Designing a nanobody against a bacterial glutaredoxin

A tryptophan on a helix, close to several charged residues and the edge of a sheet, marks this site on a bacterial glutaredoxin, a small redox protein. Nothing was tested at the bench: the structures and all effects on binding are model predictions.

Target sequence: MASVIIYTTNSCPYCKAAKNLLHSKGIPYQEINVEEDQTKRKWLTQVTGQRTVPQIFINDKSIGGFQELSELDQEGKLDGMLV

Starting nanobody: QVQLQESGGGLVQAGGSLRLSCAASGNIRGIRPGGWYRQAPGKEREFVAGILGDVTGYADSVKGRFTISRDNAKNTVYLQMNSLKPEDTAVYYCAALSTYTSETYWGQGTQVTVSS

Computed backbone of the complex, before any changes:
């Protein structure tokens, strides 16, 4: 019942890194590409205060971007959030 | 197929409070109310407040006075508006986002009028 949602754009190196990390750990995720969705991009920035992608949510909790995802993984916490 | 129903607008004196609600109904799979916008006469629609997961954000002009919240069981989002000013007079629109498409769904709007 865990959900992972990642907001992305095209040509986004950190988005690719985040997806690669999730894939390498066998974690399913839903990607929402907002490259051509200016309303959703603006809304994301206004709500999160984060202007950049990726923006990652696990079970409706904001994780932030790739750095935060990577830190969770390095600390051994990521798998526990997915149960 | 998705319907957004705003309620709670009205006329209030400056310094007063109102609470807006927006409930989503119909085919709501993957569609969550998540934001409030407003449009004053002769102006463009502007962001007021939004909620995504556990994160909330506010326009600078309302920060500290307005609070967005969500009831996931009812698929409903709320906007508590305190310390209202005449400048807050506008039609307030609920927005809901699809997780499956780029579609943004808008309510019909509810009028908020703040008299001095």
């Amino acid at each position: 019942m865990a959900s992972v949602i990642i907001y992305t754009t095209n040509s986004c190196p950190y988005c690719k890194a985040a997806k690669n990390l999730l894939h390498s750990k066998g974690i399913p995720y839903q990607e929402i590409n907002v490259e051509e969705d200016q309303t959703k991009r603006k809304w994301l920035t206004q709500v999160t205060g984060q202007r950049t992608v990726p923006q990652i949510f696990i079970n409706d909790k904001s994780i932030g971007g790739f750095q935060e995802l990577s830190e969770l993984d390095q600390e051994g916490k990521l798998d526990g959030m997915l149960v | 197929q998705v319907q957004l129903q705003e309620s709670g607008g009205g006329l209030v004196q400056a310094g007063g409070s109102l609470r807006l609600s927006c409930a989503a109904s119909g085919n709501i799979r993957g569609i969550r109310p998540g934001g409030w916008y407003r449009q004053a006469p002769g102006k463009e629609r502007e962001f007021v407040a939004g909620i995504l997961g556990d994160v909330t954000g506010y326009a600078d002009s309302v920060k500290g006075r307005f609070t967005i919240s969500r009831d996931n069981a009812k698929n409903t989002v709320y906007l508590q508006m305190n310390s209202l000013k005449p400048e807050d007079t506008a039609v307030y629109y609920c927005a809901a986002l699809s997780t499956y498409t780029s579609e943004t769904y808008w309510g019909q709007g509810t009028q908020v009028t703040v008299s001095s």

Numbering runs sequentially along each chain, and every change is in the binder. At the start, binder Tyr37, Phe47, Leu52 and Leu97 gathered around that tryptophan, target Trp43. CDR2 also met target Asp60, while the CDR3 backbone hydrogen-bonded to target Lys40.

Step 1. The changes were p.Gly34Glu/p.Leu52Met/p.Tyr100Phe. Leu52 had packed on target Tyr7, Trp43 and Phe57, while Gly34 and Tyr100 grazed target Trp43 and Gln30, respectively. The variant ranked lower than the start. It had no reliable pose, though a charge beside the tryptophan may have been unfavorable.

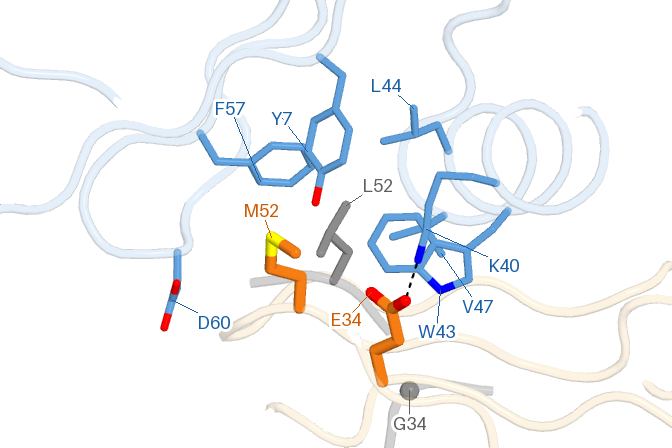
The p.Leu52Met/p.Gly34Glu changes near target Tyr7, Trp43 and Phe57, with old side chains gray, new ones orange and target residues blue. The close-ups each come from a single predicted structure, whose polar contacts are dashed; the text goes by what most predictions agree on, which may be fewer bonds.

Step 2. In p.Gly57Asp/p.Ser102Asn, the glycine had skimmed target Gln46 and Val47, and the serine had rested on target Asp37. Computed binding went down sharply. No dependable pose emerged to show which change was responsible.

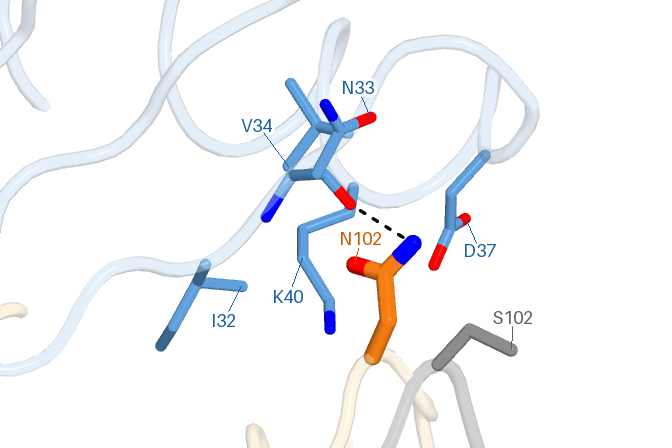
The p.Ser102Asn change near target Ile32, Asp37 and Lys40.

Step 3. Next came p.Leu52Ile/p.Val55Ala/p.Ser98Asn. Leu52 had lain among the target's aromatic rings, Val55 against target Val47 and Thr48, and the Ser98 backbone had bonded to target Lys40. The trio ranked higher and became the best design so far. Ile52 kept the aromatic contacts and added target Leu44 and Val47, Ala55 touched only lightly, and Asn98 had no lasting partner. Isoleucine's branching may fit this hydrophobic patch better, although the three changes were not separated.

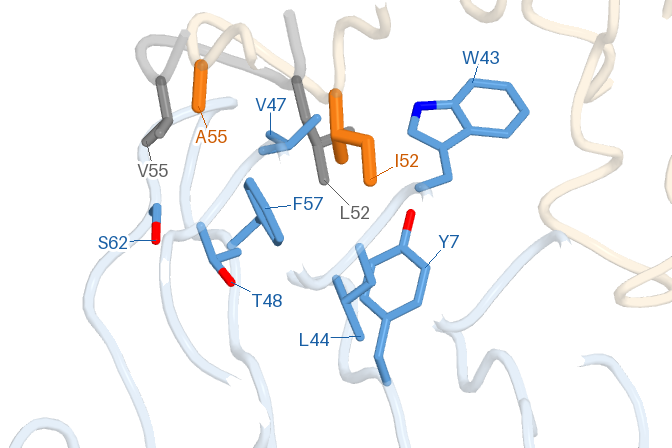
The p.Leu52Ile/p.Val55Ala changes among target Trp43, Leu44, Val47 and Phe57.

Step 4. The single change p.Ser102Tyr replaced a serine that now packed on target Ile32 and bonded through its backbone to target Lys40. It was expected to reduce affinity greatly. The complex could not be placed with confidence; perhaps a ring cannot fit where CDR3 runs so close to the target.

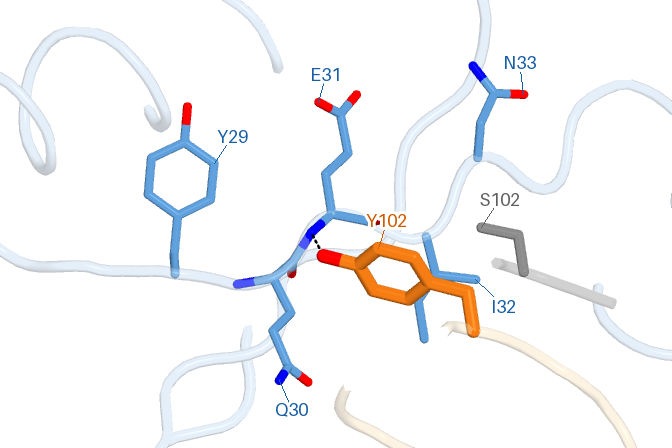
The p.Ser102Tyr change beside target Gln30, Glu31 and Ile32.

Step 5. Before p.Arg32His/p.Gly50Val, Arg32 had no stable contact and Gly50 just brushed target Trp43 and Val47. Computed binding went up, and both changes were kept. Val50 packed on target Trp43 and Gln46, and binder Tyr37 gained a hydrogen bond to Trp43 while losing one to target Thr39. Valine plausibly filled a gap beside the ring, but an indirect effect of His32, still without a steady partner, cannot be excluded.

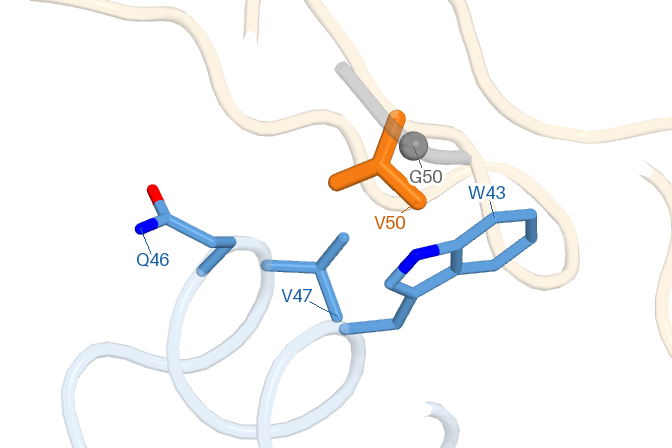
The p.Gly50Val change facing target Trp43, Gln46 and Val47.

Step 6. The pair p.Val50Tyr/p.Ile52Tyr altered two residues that both leaned on target Trp43. It ranked far lower than the best design so far. The nanobody moved elsewhere, with both tyrosines on target Phe66, suggesting that the original patch could not house two such large rings.

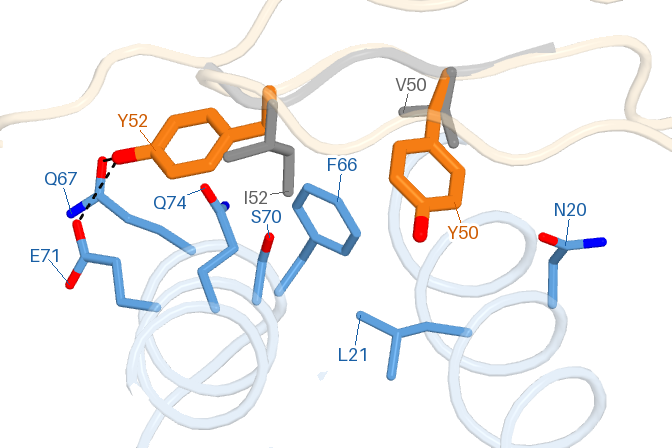
The p.Ile52Tyr/p.Val50Tyr changes near target Phe66, Gln67 and Glu71, with the old binder laid onto the new pose.

Step 7. With p.Thr56Ser/p.Gly57Phe/p.Thr101Trp, the first two positions had been in slight contact with target Gln46 and Val47, and the Thr101 backbone had bonded to target Lys40. Predicted binding fell steeply, and no credible pose remained. Either new aromatic side chain might have crowded the interface.

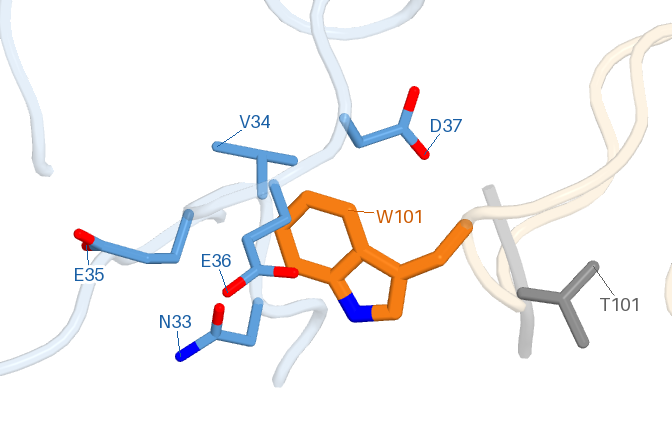
The p.Thr101Trp change near target Glu35, Glu36 and Asp37, with the variant laid onto the earlier pose.

Step 8. In p.Gly53Leu/p.Ser102Met/p.Thr104Arg, Gly53 had grazed target Asp60, Ser102 had packed on target Asp37, and Thr104 had skimmed target Thr39. A large drop in computed binding followed. The pose was unresolved; all three replacements added bulk, which may have pushed the partners apart.

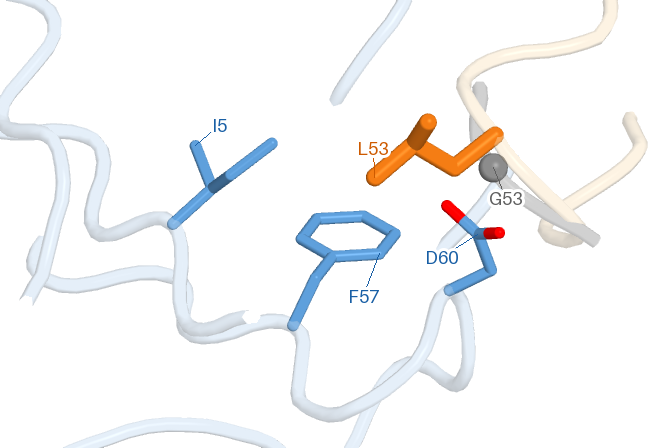
The p.Gly53Leu change near target Phe57 and Asp60, with the variant laid onto the earlier pose.

Step 9. The change p.Asn98His came at a residue whose backbone by now bonded to target Lys40. It was expected to enhance affinity and was carried forward. His98 kept that bond, the binder's Thr99 backbone added another to Lys40, and binder Tyr100 gained packing and a hydrogen bond with target Gln30. Since the histidine itself gained no contact, it probably helped by shaping the loop.

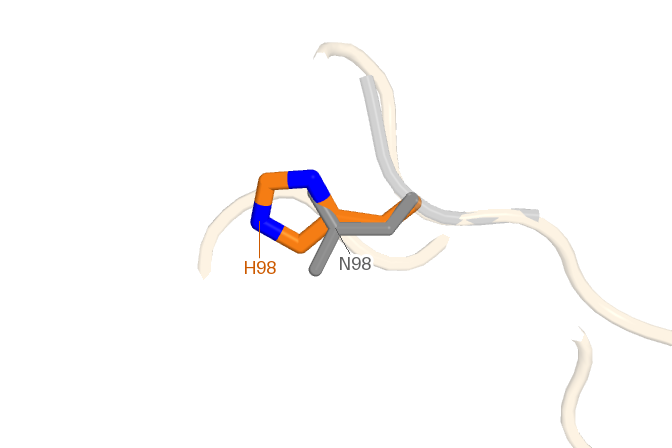
The p.Asn98His change, with no target residue near enough to draw.

Step 10. Ahead of p.Ile52Leu/p.Thr101Ser, Ile52 had packed on target Trp43, Leu44, Val47 and Phe57, and the Thr101 backbone had bonded to target Lys40. This variant ranked lower. Ser101 preserved the bond, but Leu52 traded Trp43 for target Tyr7. That agreed with step 3 in favoring isoleucine, though losing the threonine's methyl group may also have mattered.

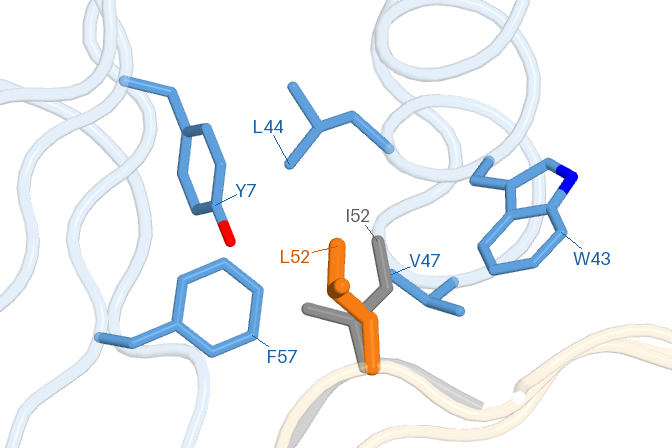
The p.Ile52Leu change among target Tyr7, Trp43, Leu44, Val47 and Phe57.

Step 11. The changes were p.Asp54Lys/p.Leu97Phe/p.Thr99Ser. Asp54 had formed a salt bridge with target Lys61 and paired backbones with target Asp60, despite their like charges. Leu97 had packed on target Thr39, Lys40 and Trp43, and Thr99 had met target Ile32 and Lys40. Computed binding went far down. The nanobody relocated, putting Phe97 on target Pro13 and Tyr14; repulsion between the new lysine and target Lys61 is one possible cause.

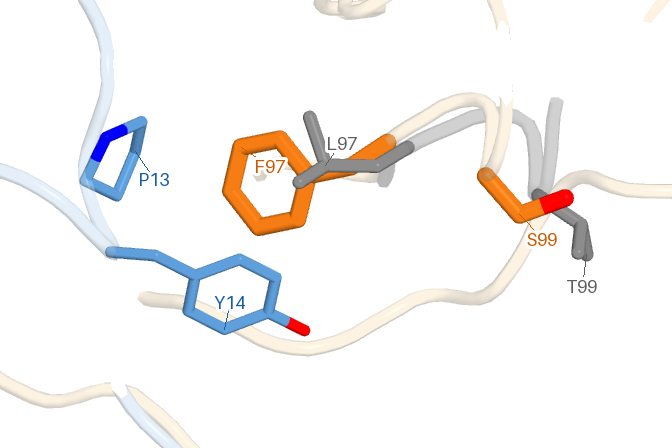
The p.Leu97Phe/p.Thr99Ser changes with target Pro13 and Tyr14, the old binder laid onto the new pose.

Step 12. The pair p.Ile52Phe/p.Asp54Ala replaced both the isoleucine in the hydrophobic patch and the aspartate paired with target Lys61. It was expected to reduce affinity substantially. No trustworthy pose was found, and either the added bulk or the missing charge could account for that.

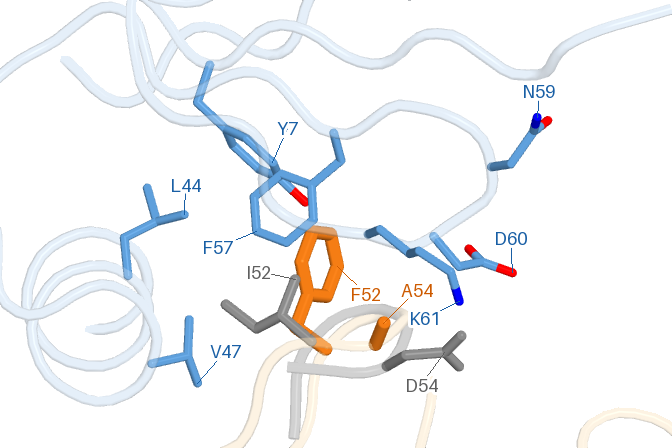
The p.Ile52Phe/p.Asp54Ala changes near target Phe57, Asp60 and Lys61, with the variant laid onto the earlier pose.

Step 13. On its own, p.Asp54Asn put an amide in place of the carboxylate that had faced target Lys61. The design ranked much lower. Its pose changed, leaving Asn54 only brushing target Gln74. Asparagine has nearly the same shape, so the salt bridge apparently outweighed any repulsion from target Asp60, in line with steps 11 and 12.

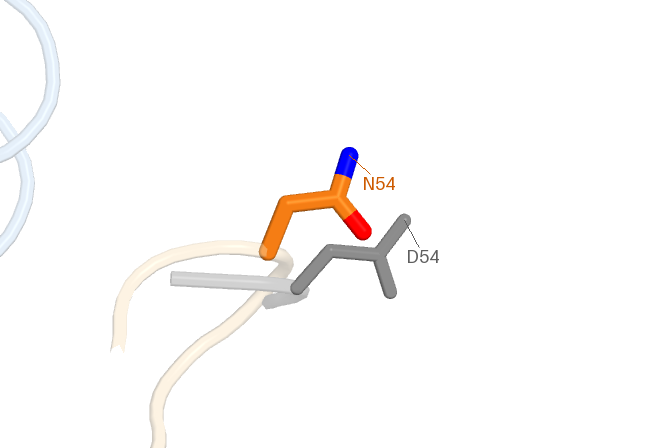
The p.Asp54Asn change, with the old binder laid onto the new pose and no target residue near enough to draw.

Step 14. In p.Ala55Val/p.Tyr100Phe, Ala55 had sat against target Val47, and Tyr100 had packed on and hydrogen-bonded to target Gln30. Computed binding dropped markedly. Val55 reached further, to target Phe57, Lys61 and Ser62, while Phe100 kept the packing but lost the bond. The extra contacts may have been crowding, the hydroxyl may have been needed, or both.

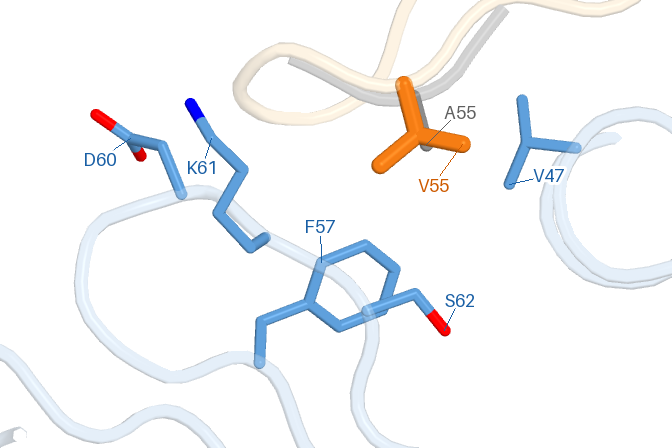
The p.Ala55Val change near target Val47, Phe57, Lys61 and Ser62.

Step 15. Before p.Thr56Trp/p.His98Glu, Thr56 had lightly touched target Gln46 and Val47, and the His98 backbone had bonded to target Lys40. The pair ranked far lower and gave no convincing pose. Tryptophan may have been too large, or glutamate may have unsettled CDR3.

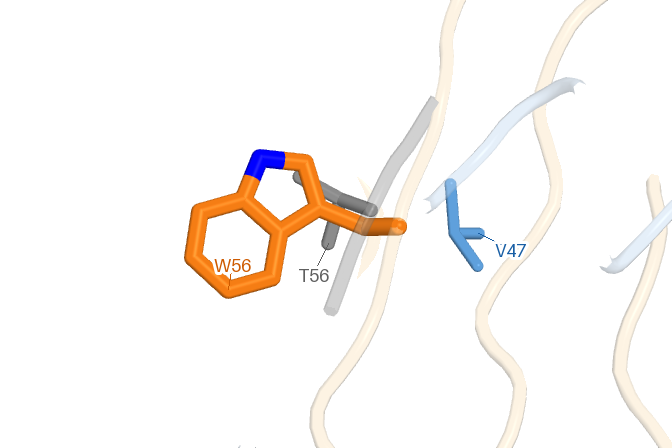
The p.Thr56Trp change beside target Val47, with the variant laid onto the earlier pose.

Step 16. The change p.Gly57Ser added a small side chain where glycine had skimmed target Gln46 and Val47. It was expected to reduce affinity severely, and the pose became uncertain. Aspartate and phenylalanine here had also accompanied large losses, so the position probably needs glycine's lack of bulk or its backbone freedom.

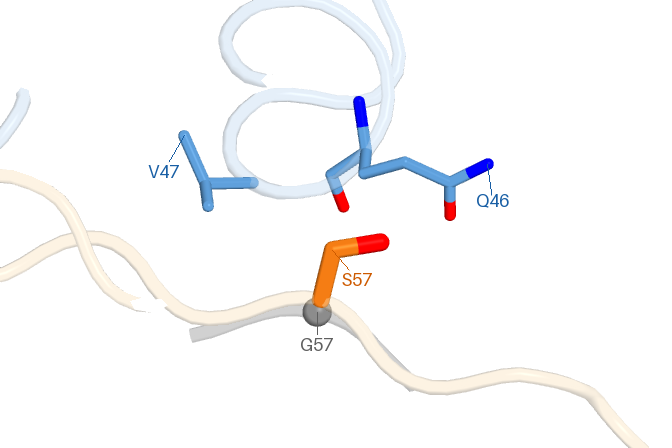
The p.Gly57Ser change next to target Gln46 and Val47.

The best design overall came from step 9 and carried p.Arg32His/p.Gly50Val/p.Leu52Ile/p.Val55Ala/p.Ser98His. It ranked far higher than the start, with a confidently predicted interface.

Final nanobody: QVQLQESGGGLVQAGGSLRLSCAASGNIRGIHPGGWYRQAPGKEREFVAVIIGDATGYADSVKGRFTISRDNAKNTVYLQMNSLKPEDTAVYYCAALHTYTSETYWGQGTQVTVSS

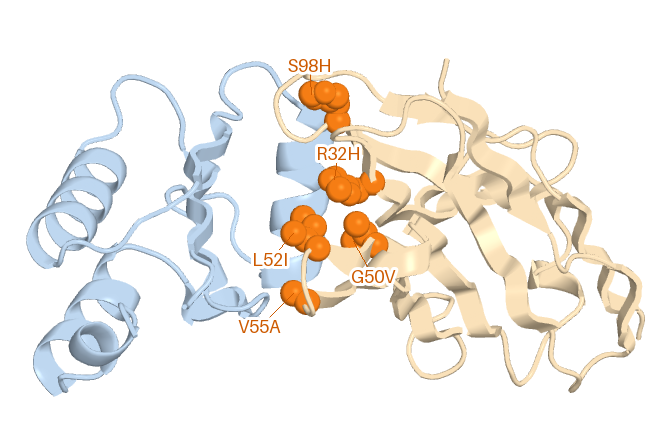
The final complex, with the target pale blue, the binder pale orange and side chains that differ from the start as orange spheres.

For this target, the predictions favor medium-sized aliphatic side chains around its Trp43 and the neighboring hydrophobic patch: binder Val50, Ile52 and Leu97, with a small Ala55 alongside and Tyr37 hydrogen-bonding to the ring. They favor a negative charge at binder position 54 for target Lys61, while binder Arg70 pairs with target Asp60. In CDR3, they favor histidine at 98, a backbone that bonds repeatedly to target Lys40, and probably a tyrosine at 100 for target Gln30. They weigh against neutralizing binder Asp54, replacing Gly57 or enlarging Ser102 and, less certainly because those changes came in groups, against aromatic rings at binder positions 50 and 52.